Designing a minibinder against a Corynebacterium Rrf2 family regulator

An arginine projects from a loop at one end of this binding site, offering both a positive charge and a long side chain to lean against. It belongs to the target, an Rrf2 family transcriptional regulator from Corynebacterium. All structures and binding effects here are inferred by computation rather than observed.

Target sequence: MHLTTFADLGLRTLMVLGDLQPGQRVTISDLATRINGSTNHVAKVNARLVELGWVAAVRGRNGGVYLADDTRQASVGKILRQLEGPGEVVDCEGGQNCPLASRDCALRSRLAAAREAFFAELDGDTIGDLIANTAPAPFGENPTRQALGLPRTQQSSGVTA

Starting binder, 90 residues: GGALDELAEIMEERAEEFLKSDDDDTSGDPFDDALEELREFVEENGLTKEELEELLDYFEEKQDEYDEEGNLEAVFMYEEYMDEVERLLA

Backbone model:
Amino acid sequence: MHLTTFADLGLRTLMVLGDLQPGQRVTISDLATRINGSTNHVAKVNARLVELGWVAAVRGRNGGVYLADDTRQASVGKILRQLEGPGEVVDCEGGQNCPLASRDCALRSRLAAAREAFFAELDGDTIGDLIANTAPAPFGENPTRQALGLPRTQQSSGVTA
Amino acid sequence: GGALDELAEIMEERAEEFLKSDDDDTSGDPFDDALEELREFVEENGLTKEELEELLDYFEEKQDEYDEEGNLEAVFMYEEYMDEVERLLA
Repeated sequence: MHLTTFADLGLRTLMVLGDLQPGQRVTISDLATRINGSTNHVAKVNARLVELGWVAAVRGRNGGVYLADDTRQASVGKILRQLEGPGEVVDCEGGQNCPLASRDCALRSRLAAAREAFFAELDGDTIGDLIANTAPAPFGENPTRQALGLPRTQQSSGVTA
Repeated sequence: GGALDELAEIMEERAEEFLKSDDDDTSGDPFDDALEELREFVEENGLTKEELEELLDYFEEKQDEYDEEGNLEAVFMYEEYMDEVERLLA
């Protein structure tokens, strides 16, 4: 079973954006390079991810994309279902109509359950945990659009006592 | 006038082609092709720094219009147009 290119690029997007420092963002062209996708596909994928609320975009000059606030807490299985959409593992109703499709095919039913089990396995995983458990990108090899991407407030902690 | 109005129409036409493109189309990348056409037009017509600043303002206005419509694909395309013009100004 293969993920669609759309869903694959969507998950790659979330993992790569998770490596950004606070305040950093990347253009669609830079992101496409980082995830090895065409700029066309990556733009459409990110438009969907923004619509779903998993990616945020800064408009205007020096704009770009980054993870939305709640994305690290999001279920991987939920996101994957959103990106894959409805569908079946096999094409029972397609151009080569399977004669079993109208006969309550048990194979079709079992394959649908297997597809759901694939997504359900990921329901307990969060994007944030997967990012945290993945080695960070090599230092200095991923050019980013500089937002002067260091946090605007470096942590000099205030007095809390 | 003249050249800037023509370029604005060209870039909008390329944005419309991008918006119609299939996610699975492998025959090219209309996004990258549009950016190359923008660069070539600026060079061939010798657009001035002032004209490029006007173009940036126009692209930002177009992006705002698409953003109000919720057309995020077009928002991203006009973002890349602005980035390319800023590179040419640098």

That arginine is target R61, and the binder's third helix meets it with E53, L56, D57 and E60. The fourth helix lies against target A47, V50 and I28, while the loop after the first helix approaches target N40 and H41. Residues not labeled as the target's belong to the binder. Each step modifies the parent sequence, meaning the best design so far.

Step 1. The D57E+D83Y variant is predicted to associate with the target about as readily as the parent sequence, which stays. In the third helix, E57 loses the salt bridge D57 makes with target R61. In the fourth, Y83 replaces an unengaged aspartate, resting against target T27 and hydrogen bonding to the backbone of target G63. The loss and gain may cancel.

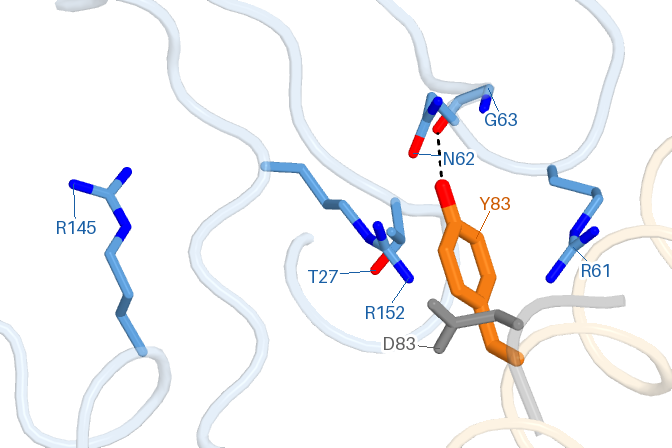
D83Y near target T27 and G63, with the old side chain gray, the new one orange and target residues blue. Only one of the repeated predictions is pictured each time, with dashes for its possible hydrogen bonds; the description keeps to bonds found in a majority of the models.

Step 2. If D23F+T26F+E73D+F76L is made, binding is likely to be better, and this variant becomes the parent sequence. In the loop, F23 keeps the backbone hydrogen bond to target H41 and adds side-chain contact with target T5, F6, L9, H41 and V45. F26 lies against target N40, H41 and K44, where threonine had no steady partner. In the fourth helix, D73 preserves the salt bridge to target K44, while L76 covers less than phenylalanine but retains target N46 and A47. Burying nonpolar surface under the new rings is a plausible explanation, though no substitution is isolated.

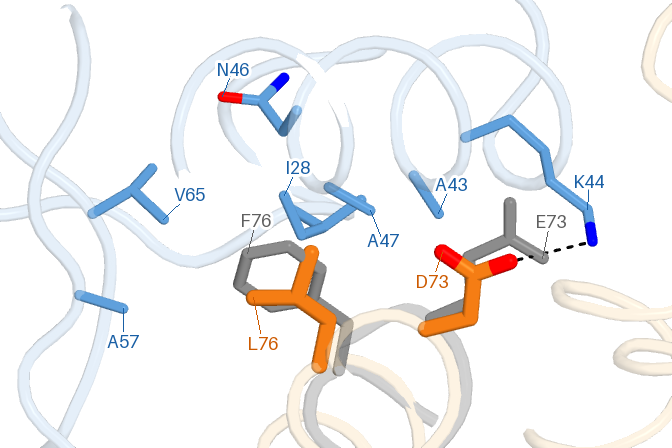
F76L and E73D beside target K44, N46 and A47.

Step 3. Put simply, D57Y is expected to make the binder hold the target less tightly, so it is set aside. The salt bridge to target R61 disappears and tyrosine finds no lasting contact, although D64 now pairs with target R59. Since E57 also loses the bridge without a net penalty, either Y83 compensates in step 1 or an uncharged, bulky ring suits this position less well.

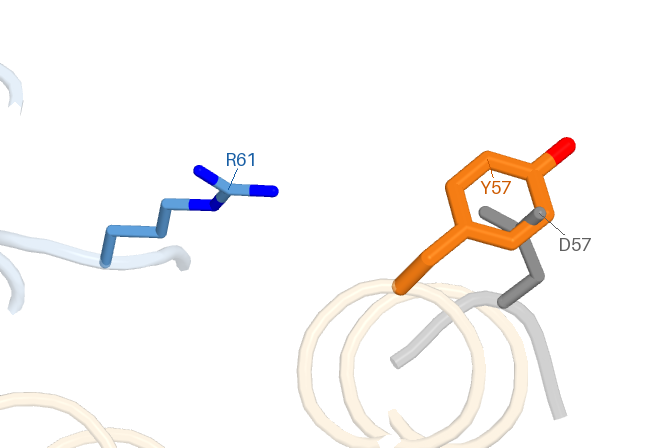
D57Y beside target R61.

Step 4. In terms of predicted binding, D67F is an improvement over the parent sequence and is carried forward. This third-helix position gives up its salt bridge to target R59 but stays against that side chain, and D64 takes over the charge pairing. An aromatic ring can lie favorably along an arginine, so the binder probably gains a better contact surface while still satisfying the charge.

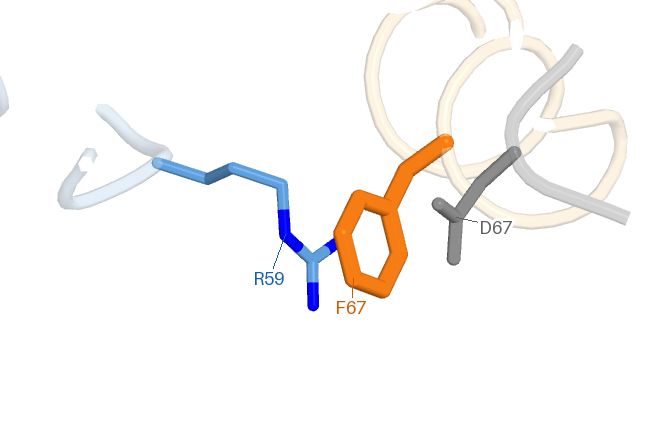
D67F beside target R59.

Step 5. When F18Q+F23A+D64S+E80Q is assessed, it is predicted to bind far less strongly than the parent sequence and is discarded. No reliable bound arrangement emerges, so only the old contacts can guide us. The variant removes the first-helix ring covering target N40, A43 and K44, the loop ring by target F6 and L9, the charge facing target R59, and the carboxylate by target I28 and S29. Any of these losses could contribute.

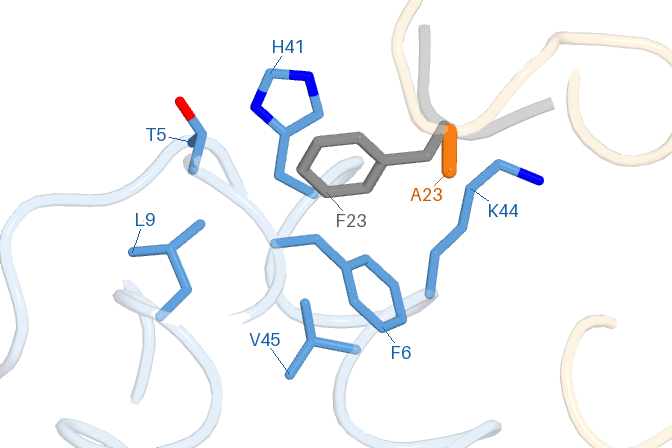
F23A near target T5, F6, L9, H41 and V45.

Step 6. The F23G+F26K+L35V+E80N variant is dropped, as its computed binding is far worse. G23 keeps only the backbone hydrogen bond to target H41, and K26 makes no steady contact. V35, in the second helix, loses a marginal touch with target S29. N80 still bonds to target S29 but no longer to the backbone there or at target I28. Losing both loop rings probably matters, although position 80 weakens at the same time.

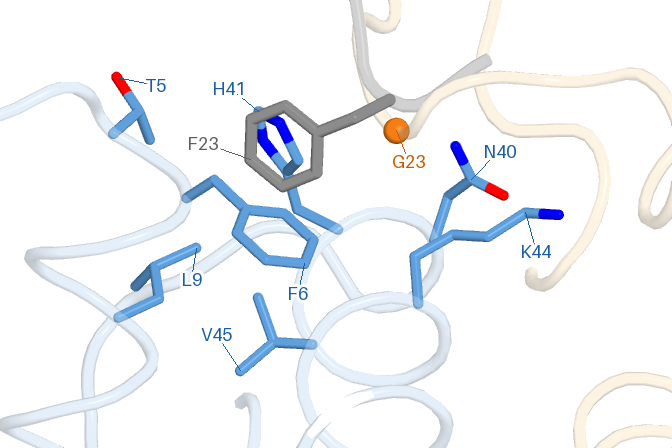
F23G near target F6, L9, H41 and V45.

Step 7. The L19T+D57N variant should associate about as readily as the parent sequence, which is retained. T19, in the first helix, forms a backbone hydrogen bond with target K44, which leucine only grazes. N57 exchanges the salt bridge to target R61 for a hydrogen bond. A small neutral polar group may suffice here, perhaps because other acids remain nearby, unless T19 masks a loss.

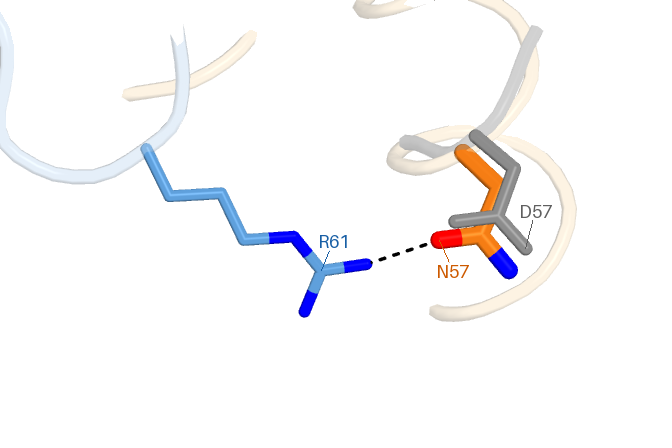
D57N beside target R61.

Step 8. If L56N+E80P is made, binding is likely to be much poorer, so the parent sequence stands. N56 hardly reaches target R61, which leucine supports. P80 loses the hydrogen bonds to target I28 and S29, and D29 and D32 lose bonds to target N40 and T39, respectively. Proline has no side-chain acceptor and may distort the fourth helix, but its effect cannot be separated from that of N56.

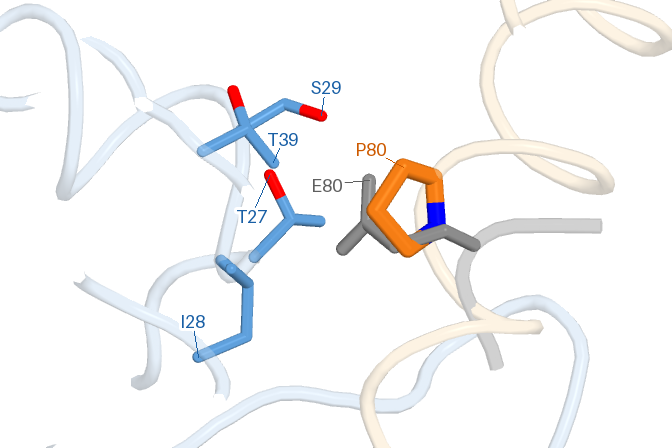
E80P near target T27, I28, S29 and T39.

Step 9. Put simply, D29N+E80D is predicted to make the binder stick more tightly, and it becomes the parent sequence. In the loop, N29 hydrogen bonds to target T39 and stays against target N40, though without aspartate's bond to the latter's backbone. D80 keeps glutamate's hydrogen bonds to target I28 and S29. A shorter acid may make these bonds at less cost in flexibility, but the contacts alone do not explain the gain.

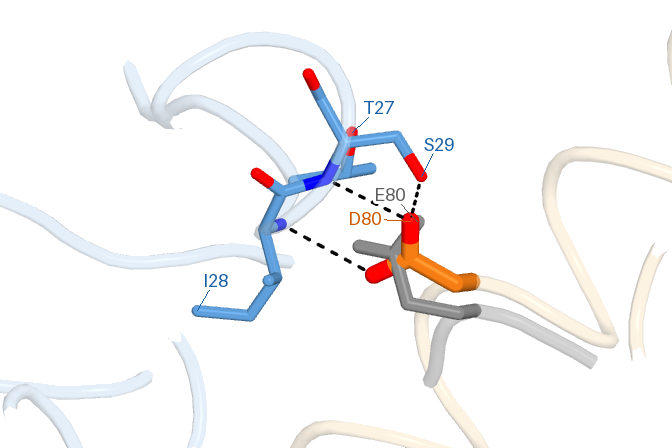
E80D beside target T27, I28 and S29.

Step 10. In terms of modelled binding, D32L+L56Q+Q63M+V75D is a large step backward and is rejected. The complex cannot be placed with confidence. In the parent, D32 hydrogen bonds to target T39 and Q63 to the backbone of target G60, while L56 and V75 rest against target R61 and R59. Making the polar positions nonpolar and the nonpolar ones polar plausibly spoils both kinds of contact.

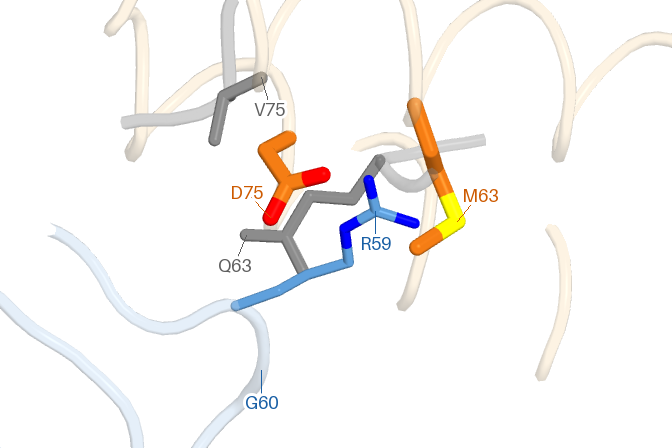
Q63M and V75D near target R59 and G60.

Step 11. Assessed against the parent sequence, L19K+L56M+D64S+D80E is predicted to bind less strongly and is not kept. K19 gains a backbone bond to target K44, M56 stays against target R61, and E80 keeps the bonds to target I28 and S29. However, S64 loses the salt bridge to target R59, and E60 loses its bridge to target R61. Weaker charge pairing is a reasonable suspect, as is the return to the longer acid at 80.

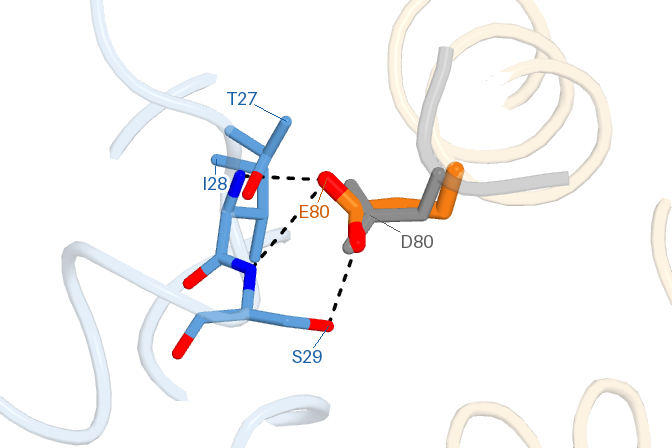
D80E beside target T27, I28 and S29.

Step 12. The F26L+L72E variant is dropped, with far worse predicted binding. Its placement on the target is too uncertain to give new contacts. Leucine offers target N40, H41 and K44 less surface than the ring does. At 72, in the fourth helix, glutamate brings a charge to a position facing target A47, V50 and the acidic E51. Either change could be responsible.

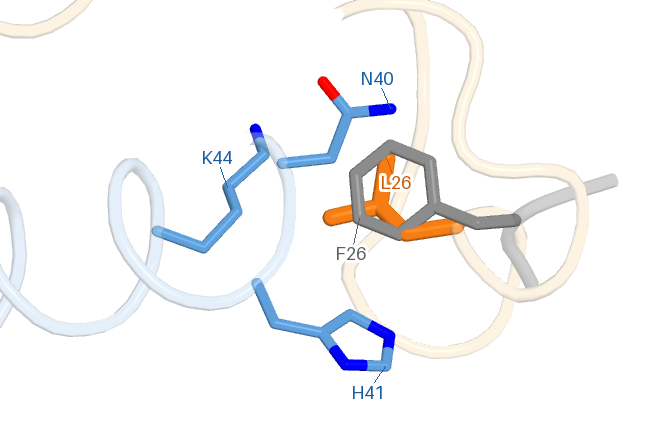
F26L near target N40, H41 and K44.

Step 13. The F23Y+E60D+L72E+L76R variant is computed to associate far less readily, leaving the parent sequence in place. Again there is no dependable model of the complex. Y23 adds a hydroxyl by the nonpolar target F6 and L9, and D60 shortens an acid that reaches target R61. E72 and R76 put charges where leucines cover target A47. L72E recurs from step 12, which casts suspicion on it without isolating it.

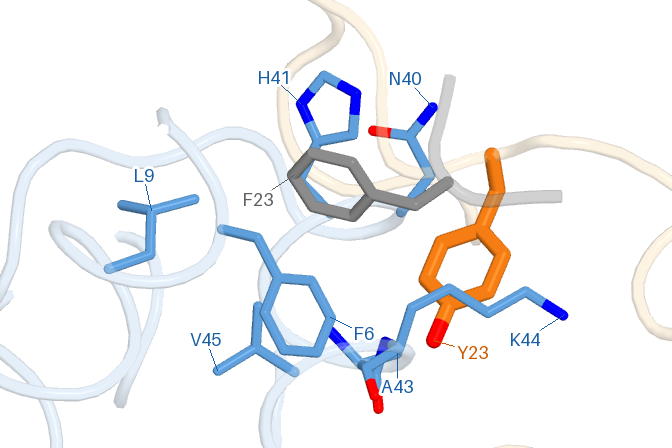
F23Y near target F6, L9, H41 and V45, with the variant laid onto the parent's pose.

Step 14. If G28Y+D83A is made, binding is likely to be comparable, and the parent sequence is unchanged. Y28, in the loop, loses glycine's backbone bond to target N40, and A83 only brushes target T27, which aspartate rests against. Both contacts therefore seem peripheral.

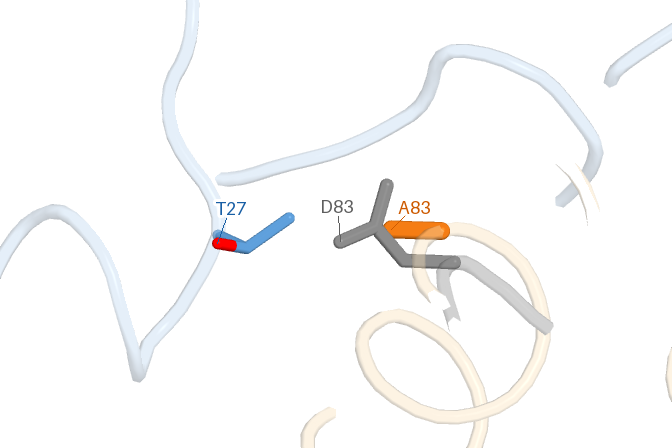
D83A beside target T27.

Step 15. Put simply, L76Y is expected to loosen binding, and it is not adopted. Tyrosine keeps leucine's contacts with target I28, N46 and A47 and extends to target A43 and V65, but G28 and N29 lose their hold on target N40 and T39. The larger, hydroxyl-bearing ring may fit poorly here and shift the loop. Touching more of the target need not help.

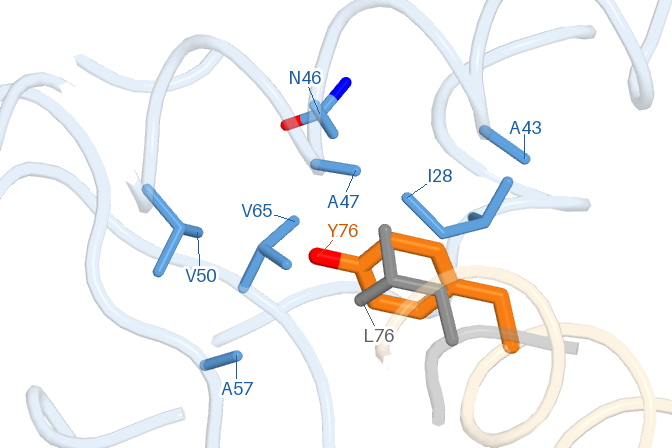
L76Y among target I28, A43, N46, A47 and V65.

The best design overall comes from step 9 and is predicted to bind far better than the start, with a confidently modelled interface. It carries D23F+T26F+D29N+D67F+E73D+F76L+E80D.

Final binder: GGALDELAEIMEERAEEFLKSDFDDFSGNPFDDALEELREFVEENGLTKEELEELLDYFEEKQDEYFEEGNLDAVLMYEDYMDEVERLLA

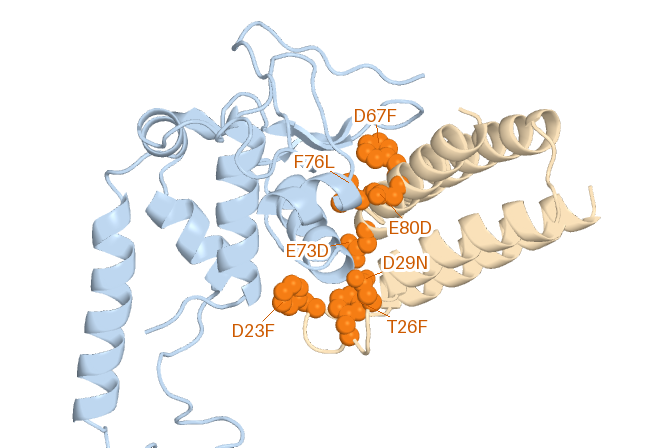
The final complex, with the target pale blue, the binder pale orange and side chains that differ from the start as orange spheres.

For this target, the predictions favor phenylalanines at 18, 23 and 26, covering the helical surface around target N40, H41 and K44 and reaching target F6 and L9. They favor leucines at 72 and 76 over target A47, and a short acid at 80 for the backbone of target I28 and S29. Polar residues at 29 and 32 meet target T39, and an acid at 73 meets target K44. Both target arginines appear to prefer nonpolar support with acids alongside: F67, V75 and D64 for target R59, and L56, E53, D57 and E60 for target R61.

The predictions disfavor tyrosine at 57 or 76, each tested alone. On the less direct evidence of combined substitutions, they also argue against removing the loop rings, charging 72 or 76, making 56 polar, or losing the acids at 64 and 80.